The starting design was a nanobody modelled against a DUF3024 domain-containing protein, with all three of its binding loops (CDRs) on the target. All structures and binding outcomes described here were computed, not measured.

Target sequence: MNALDRVQVAKTVRTFLDTKRPVDPAIRVKLDFAFRFHRQSVELLEIRPKFNKPGKTDHAFAKATFVKAQAIWKVYWMRGNLKWHPYQLAKVRSLNAFLKLVGEDKHHCFFG

Starting nanobody: QVQLVESGGGLVQAGGSLRLSCAASGRDFSDYAMGWFRQAPGKEREFVAAINWDGSSTYYADSVKGRFTISRDNAKNTVYLQMNSLKPEDTAVYYCAAHSIDSVYSDSDIYKYWGQGTQVTVSS

Here is the predicted structure of the unmutated complex.
């Protein structure tokens, strides 16, 4: 059985990111949040304008990878060297537990 | 990676209709949000319409709302643009584009993969 339900994962992540997105559209054009799927992973993204030119850029700052054999999510953060690094408590049993770690950001890895 | 090929362009009289298709090849088409952009001679490329990977959200440029409809068929790896009530101002090369973010965007820089374009000409 495929444990990754993309529709349900997307609903859960959208709900979380809606709590983080600026409400004011004028602020949202300067900083927004999104996600993407990549294989068995969900990557959380910041969306920002490019510096001093038109257009936008995305920056992935958190990732959870589903490991089917263990029914767990491995948690990673993006360091300044642009590589994924395991989070301190790097395994969680649910997508919501991953999102809670990101939202709490106790080790200042995700938001700075 | 995904590769995109547009079709369905041509010459049509004002008030007429065309349906553009964008066939995708490569892996995981159902992971991609899709957009249509257009570029008239001497003008910058402009956003037309976008649809999310699951079809849950669509977004349209004001100039095409009510006349154009974007849709997708993930079983056929294809996105469509139904263009009704065409005007000479709709004359352009139409491009299909894709990105992997779970949202619809009008910003062309978000889109990582682009087709080669199909010409639409609307005569008066």
């Amino acid at each position: 059985m495929n444990a990754l339900d993309r529709v349900q994962v997307a609903k859960t992540v959208r709900t979380f990111l809606d709590t983080k997105r600026p409400v004011d559209p004028a602020i949202r054009v300067k900083l927004d949040f999104a996600f993407r799927f990549h294989r068995q992973s969900v990557e959380l993204l910041e969306i920002r304008p490019k510096f001093n030119k038109p257009g936008k850029t995305d920056h992935a700052f958190a990732k959870a990878t589903f490991v089917k054999a263990q029914a767990i999510w491995k948690v990673y953060w993006m360091r300044g060297n642009l590589k994924w690094h395991p989070y301190q408590l790097a395994k969680v049993r649910s997508l919501n537990a991953f999102l809670k770690l990101v939202g709490e950001d106790k080790h200042h890895c995700f938001f700075g | 990676q995904v590769q995109l090929v547009e079709s369905g362009g041509g010459l049509v009289q004002a008030g007429g209709s065309l349906r553009l298709s964008c066939a995708a090849s490569g892996r995981d088409f159902s992971d991609y949000a899709m957009g249509w952009f257009r570029q008239a001679p001497g003008k910058e490329r402009e956003f037309v319409a976008a649809i999310n990977w699951d079809g849950s959200s669509t977004y349209y440029a004001d100039s095409v709302k009510g006349r154009f409809t974007i849709s997708r068929d993930n079983a056929k790896n294809t996105v469509y643009l139904q263009m009704n009530s065409l005007k000479p101002e709709d004359t352009a090369v139409y491009y299909c584009a894709a990105h992997s973010i779970d949202s619809v965007y009008s910003d062309s820089d978000i889109y990582k993969y682009w087709g080669q374009g199909t010409q639409v000409t609307v005569s008066s």

Residues are numbered sequentially along each chain, not by an antibody scheme. In the binder's CDR1, D31 formed a salt bridge with target R6. In CDR2, W53 lay against target R6, V7 and F37, and D54 paired with target R14. In CDR3, S100 rested on target R36 and I101 on target L45 and D58. Binder D102 also paired with target R14, while contacting target F35 and hydrogen bonding to it backbone to backbone. Further along the loop, D107 and D109 formed salt bridges with target K56 and K50, respectively.

## Variant 1: S100W

The binder with S100W was predicted to underperform the starting design by a wide margin. The small serine had sat against target R36, and with tryptophan there the binder could not be placed reliably. The bulky ring probably lacked room.

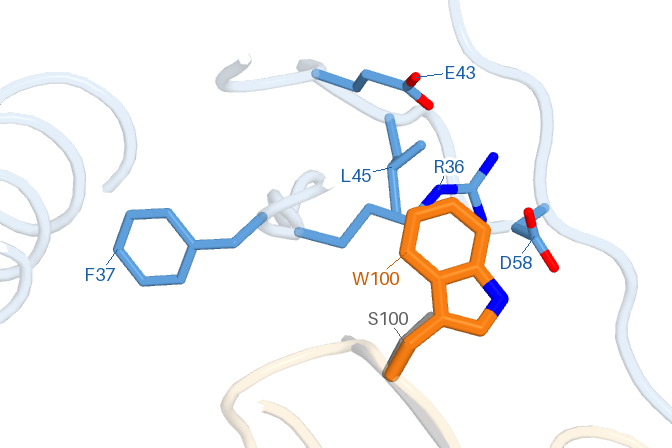
S100W overlaid on the earlier pose, with the old side chain gray, the new one orange, and target residues including R36 and L45 blue. Each close-up shows one of several predicted models, with close polar atoms joined by dashes; the text goes by what most predictions agree on, which may be fewer bonds.

## Variant 2: W53F+S100T+Y105S

For predicted binding, W53F+S100T+Y105S was beneficial. The pose shifted, and binder F53 lay against target F35 and F37, an aromatic patch suited to a phenyl ring. Binder T100 only grazed target F35, R36 and F37, while S105 gave up the tyrosine's light touch on target A34 and I47. Binder D31 gained contact with target F37, although the salt bridges to target K50 and K56 were lost. No single edit could be credited, and all three were carried forward.

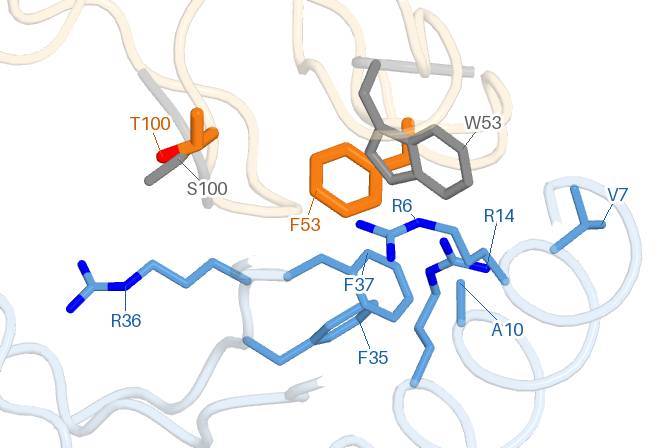
W53F and S100T beside target R6, F35, R36 and F37.

## Variant 3: I101Y

Modelled binding after I101Y was much weaker than for the best design so far. Isoleucine had fitted against target L45 and D58, whereas tyrosine left no dependable pose. This site may favor a compact aliphatic group over a long, polar-tipped ring.

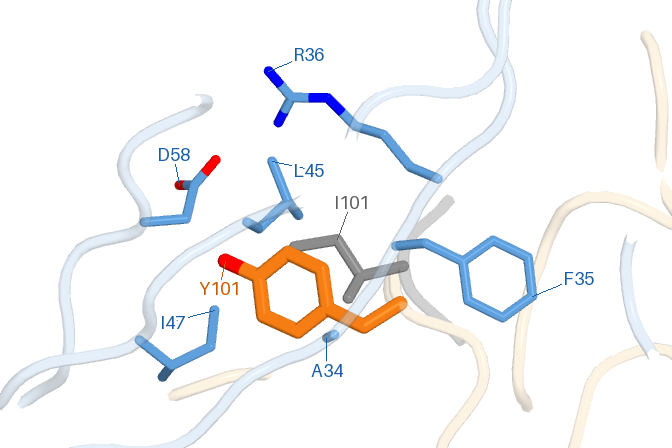
I101Y near target R36, L45, I47 and D58.

## Variant 4: N52D

The binder with N52D was predicted to fall far short of the best design so far. Asparagine had only brushed target R14. An acid near an arginine might seem attractive, but the variant's placement became uncertain, and that faint contact did not explain why.

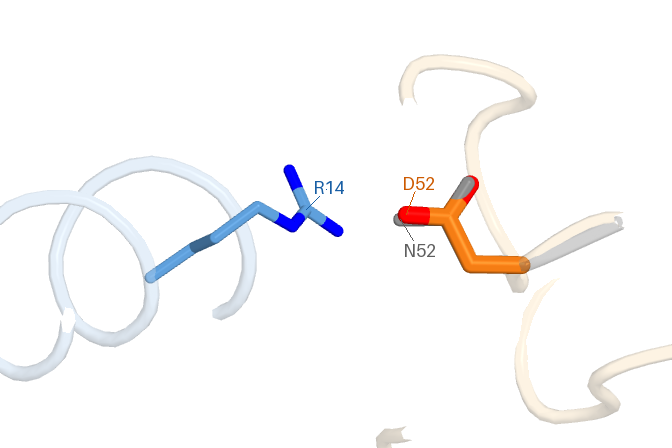
N52D overlaid on the earlier pose beside target R14.

## Variant 5: D102G

For computed binding, D102G was very harmful. Aspartate had joined the binder to target R14 and F35, and no reliable pose remained without it. Glycine removes the charge and makes a backbone more flexible, either of which could have unsettled CDR3.

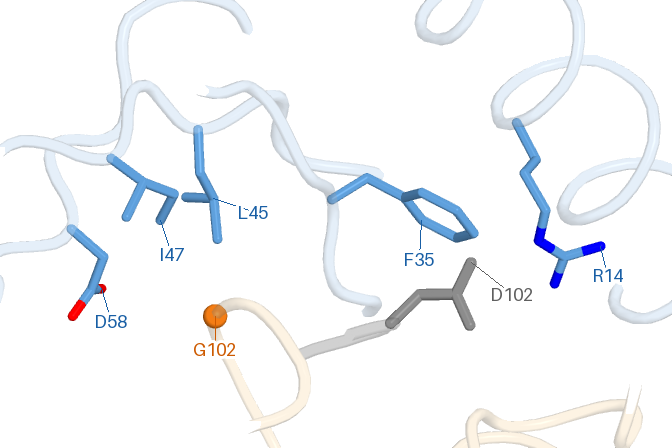
D102G overlaid on the earlier pose near target R14 and F35.

## Variant 6: D28E+I101L+D102G

Predicted binding after D28E+I101L+D102G was much weaker. Binder D28 had lightly touched target R6, I101 had met target L45 and D58, and D102 had held target R14 and F35. The variant had no well-defined placement. Because D102G had done similar damage alone, little could be learned about the two conservative edits.

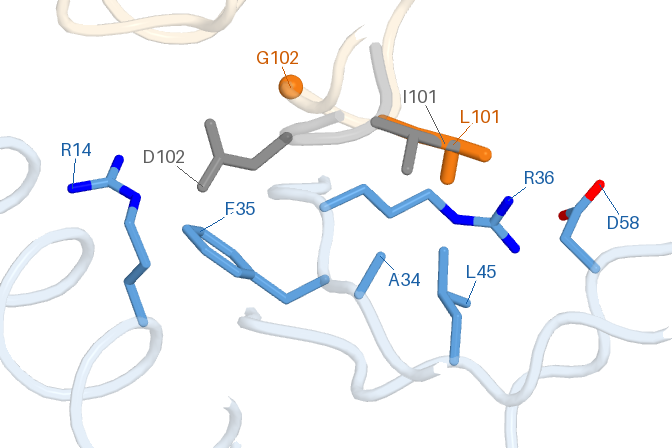
I101L and D102G overlaid on the earlier pose near target R14, F35, L45 and D58.

## Variant 7: A33T+D107S+I110L

The binder with A33T+D107S+I110L was predicted to outbind the best design so far. Binder D107 had been only skimming target G55 and K56, but the smaller serine settled against K56 and hydrogen bonded to its backbone. Binder L110 reached target K56 and T57, where isoleucine had made no lasting contact, and binder D109 regained its salt bridge with target K50.

Binder position 33 had no steady contact before or after. The gain therefore plausibly came from CDR3, although no edit was isolated. All three were kept.

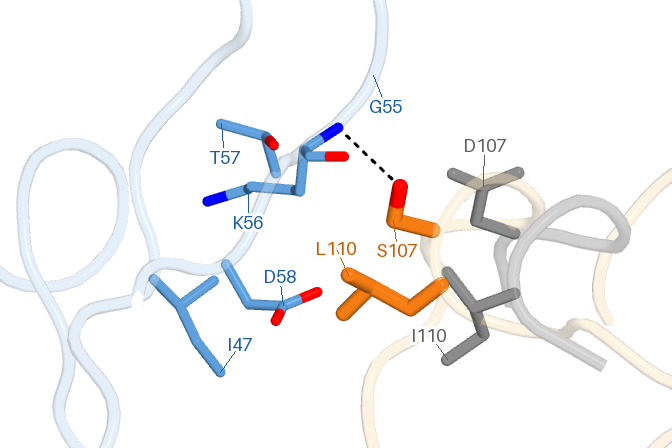
D107S and I110L beside target G55, K56 and T57.

## Variant 8: D102E

For modelled binding, D102E was harmful. Glutamate kept the aspartate's contacts with target R14 and F35, but binder D54 lost its salt bridge to R14 and binder F53 lost contact with F35. Binder D28 switched from target R6 to target R39, which also came close to the like-charged binder R27. Accommodating the longer acid apparently disturbed the other loops.

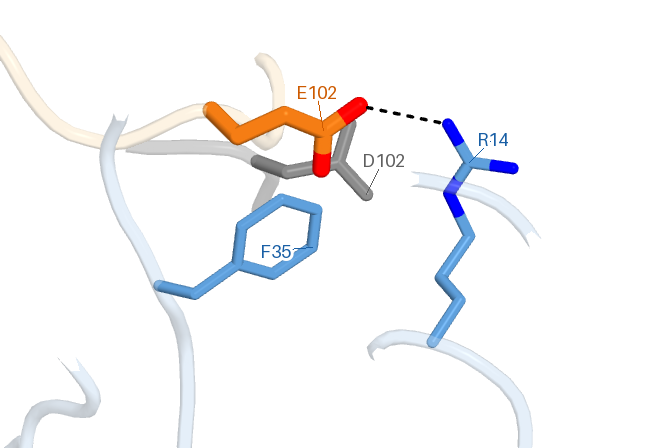
D102E beside target R14 and F35.

## Variant 9: S103L

Predicted binding after S103L was stronger. Serine had scarcely reached target A34 and I47, whereas leucine rested against I47. Bringing these nonpolar side chains together probably outweighed the loss of the hydrogen bond from binder S107 to target K56. The edit was carried forward.

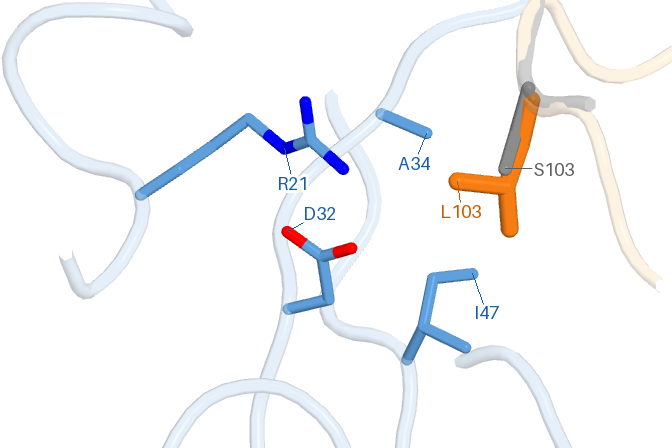
S103L near target A34 and I47.

## Variant 10: D28H+D102L+L103S

The binder with D28H+D102L+L103S was predicted to trail the best design so far by a long way. The edits removed the acids paired with target R6 and R14, along with the leucine on target I47. No trustworthy pose emerged, and any of these losses could have contributed.

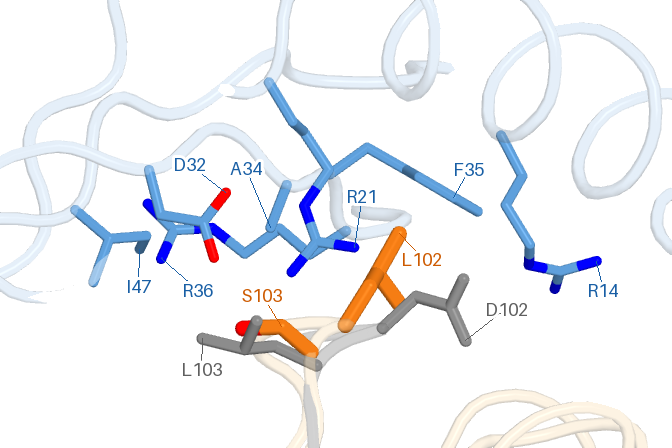
D102L and L103S overlaid on the earlier pose near target R14, F35 and I47.

## Variant 11: D31E+S107I+L110M

For computed binding, D31E+S107I+L110M was detrimental. Binder E31 preserved the contacts with target R6 and F37, and I107 touched target G55 as well as K56. However, binder M110 lost the leucine's hold on target K56, and D109 lost its salt bridge to target K50. Loosening at this end of CDR3 was a plausible cause.

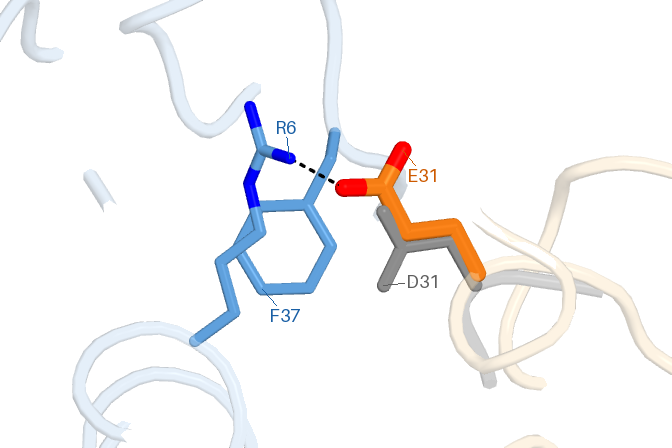
D31E beside target R6 and F37.

## Variant 12: D28E+D31E+N52H

Modelled binding after D28E+D31E+N52H was far weaker. Both aspartates had paired with target R6, and binder N52 had lain at the edge of target R14. Although the acidic charges were preserved, the binder found no convincing position. The longer acids or the bulkier histidine may have fitted poorly.

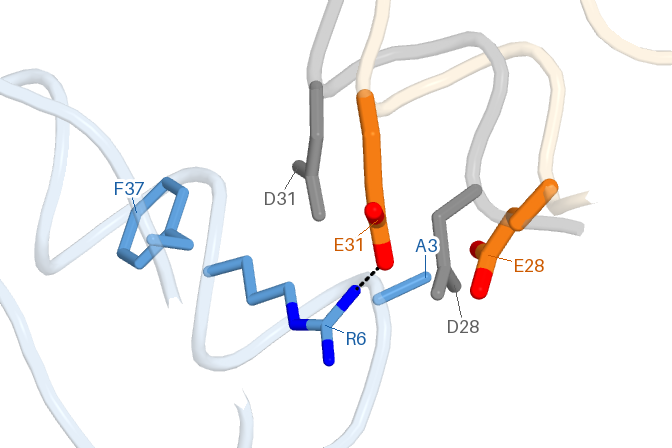
D31E and D28E near target A3, R6 and F37.

## Variant 13: S56D

The binder with S56D was predicted to bind far less well than the best design so far. Aspartate turned the serine's marginal contact with target R14 into a salt bridge, while binder D28 lost its bridge to target R6. That exchange did not readily explain so large a drop. With binder D54 and D102 already at R14, another acid may have crowded negative charges together.

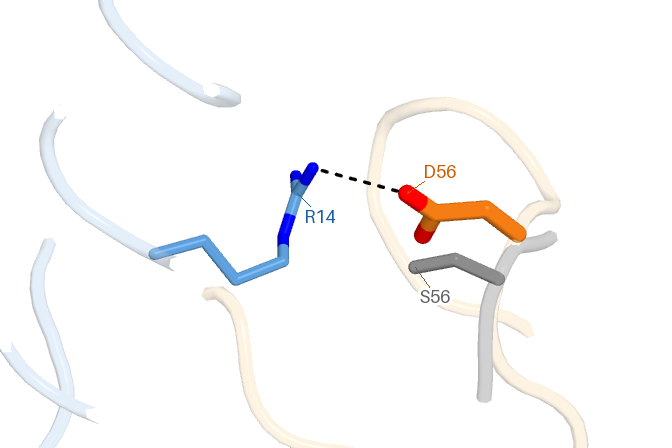
S56D beside target R14.

## Variant 14: D54I+D102A+L103E

For predicted binding, D54I+D102A+L103E was harmful. The original salt bridges to target R14 disappeared and the pose shifted. Binder I54 met target A3, while A102 kept the backbone hydrogen bond to target F35 and touched target F37 too. Binder E103 left target I47 to contact F35 and pair with R14, perhaps partly replacing the missing acids. Elsewhere, binder D28 moved from target R6 to R39, F53 came off target F35, and I101 came off target D58.

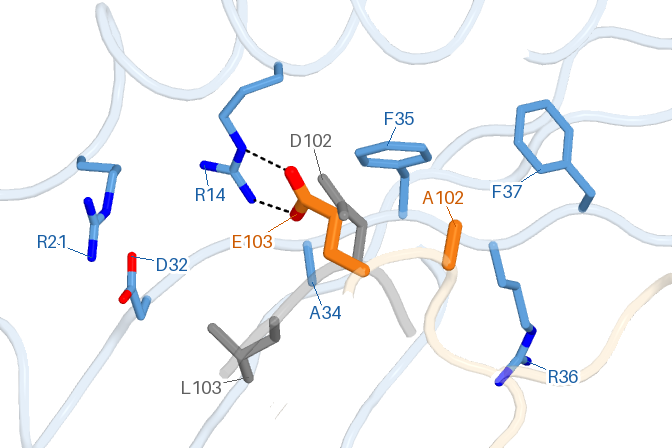
D102A and L103E near target R14, F35 and F37.

## Variant 15: F53L

Computed binding after F53L was weaker. Leucine still touched target F35 and F37, but binder D28 lost its salt bridge with target R6. A flat ring probably matched these aromatic residues better than a branched side chain did.

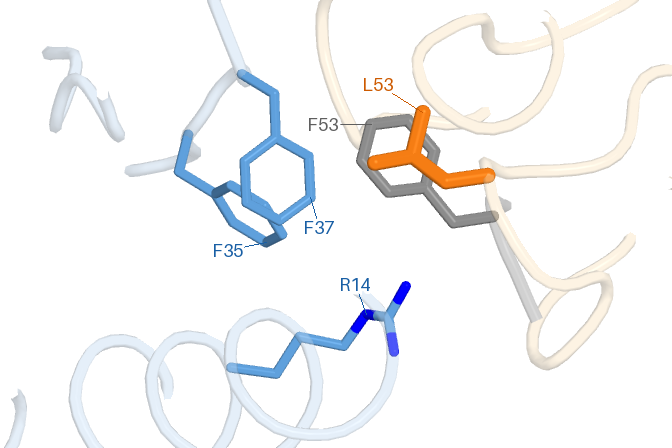
F53L beside target F35 and F37.

## Variant 16: F53L+L103Q+D109L

The binder with F53L+L103Q+D109L was predicted to underperform the best design so far substantially. Binder L53 again met target F35 and F37, and Q103 exchanged nonpolar contact with target I47 for a hydrogen bond to target D32. Binder L109 lay on target P54 and G55, giving up the salt bridge to target K50, and binder S56 gained a hydrogen bond to target R14. The drop exceeded that of F53L alone, suggesting a further cost from one or both CDR3 edits.

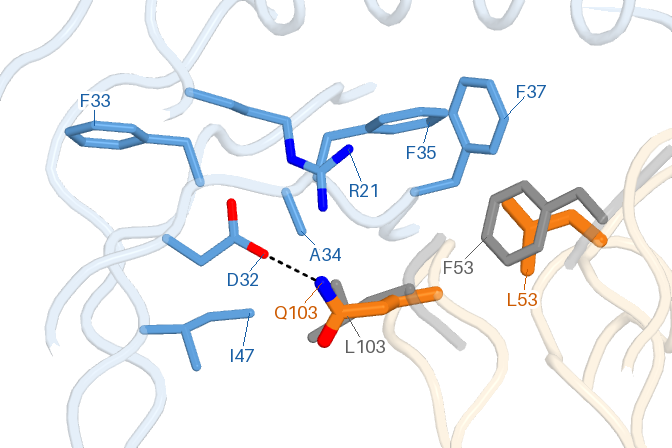
L103Q and F53L near target D32, F35, F37 and I47.

## Variant 17: T100V+D102N+S107L

For modelled binding, T100V+D102N+S107L was severely harmful. Binder T100 had grazed target F35 and R36, D102 had paired with target R14, and S107 had rested on target K56. The variant could not be positioned with any certainty. Asparagine resembles aspartate but lacks its charge, making D102N a likely, though unproven, contributor.

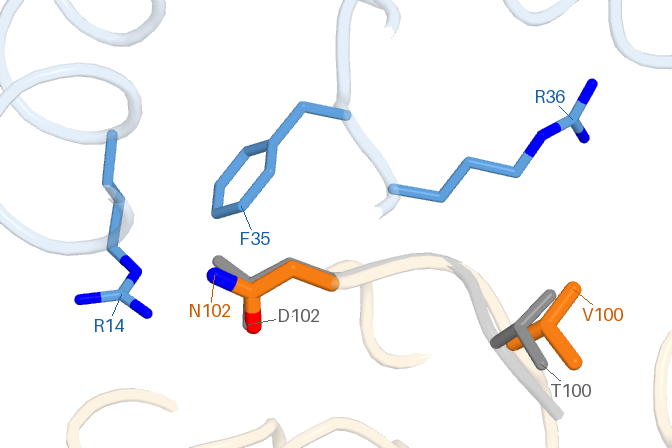
D102N and T100V overlaid on the earlier pose near target R14, F35 and R36.

## Variant 18: L103I+S107Y+D109P

Predicted binding after L103I+S107Y+D109P was much weaker. The replaced residues had contacted target I47, K56 and K50, respectively, and no clear pose survived. Proline removed a charge and may have distorted the loop, while tyrosine may have been too large, but their effects could not be separated from that of L103I.

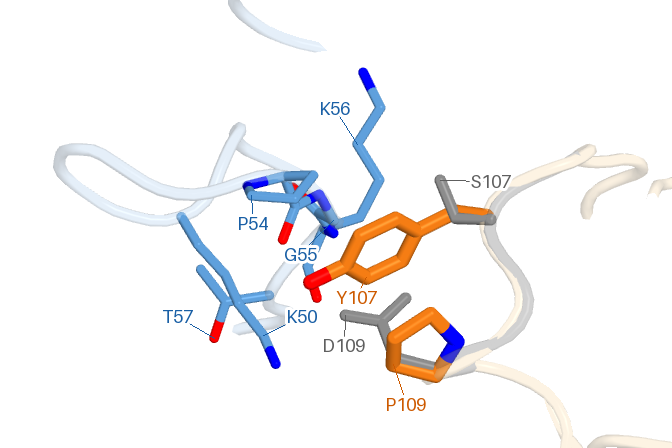
S107Y and D109P overlaid on the earlier pose near target K50, G55 and K56.

## The final design and the target's preferences

Variant 9 was the best overall, with predicted binding far stronger than that of the starting design. It carried A33T+W53F+S100T+S103L+Y105S+D107S+I110L.

Final nanobody: QVQLVESGGGLVQAGGSLRLSCAASGRDFSDYTMGWFRQAPGKEREFVAAINFDGSSTYYADSVKGRFTISRDNAKNTVYLQMNSLKPEDTAVYYCAAHTIDLVSSSSDLYKYWGQGTQVTVSS

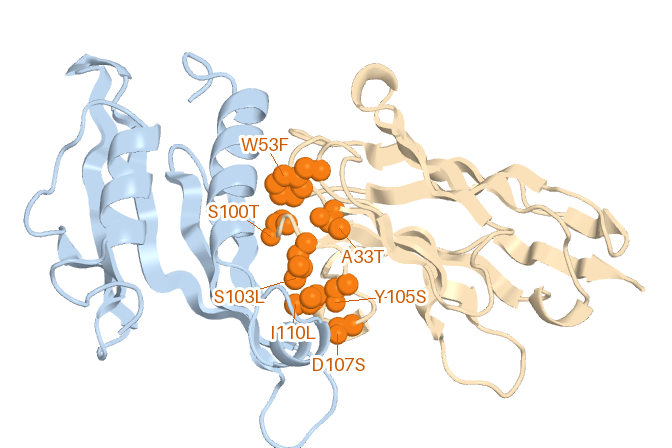
The whole final complex, with the target pale blue, the binder pale orange, and side chains that differ from the start as orange spheres.

The predictions favored a binder that combined well-placed acids with closely fitting nonpolar groups. Aspartates at binder positions 28 and 31 faced target R6, those at 54 and 102 faced target R14, and the one at 109 faced target K50. Binder D102 also made a backbone hydrogen bond to target F35, and every variant that replaced it fared worse, even with glutamate.

The favored nonpolar residues were binder F53 on target F35 and F37, I101 on target L45 and D58, and L103 on target I47. A small serine at binder position 107 and a leucine at 110 suited target K56, although that evidence came from combined edits.

The predictions argued against large aromatic rings at binder positions 100 and 101, extra acids at 52 and 56, and leucine in place of the ring at 53. A new salt bridge or hydrogen bond was no guarantee of better predicted binding, so each edit had to be judged by its effect on the whole interface.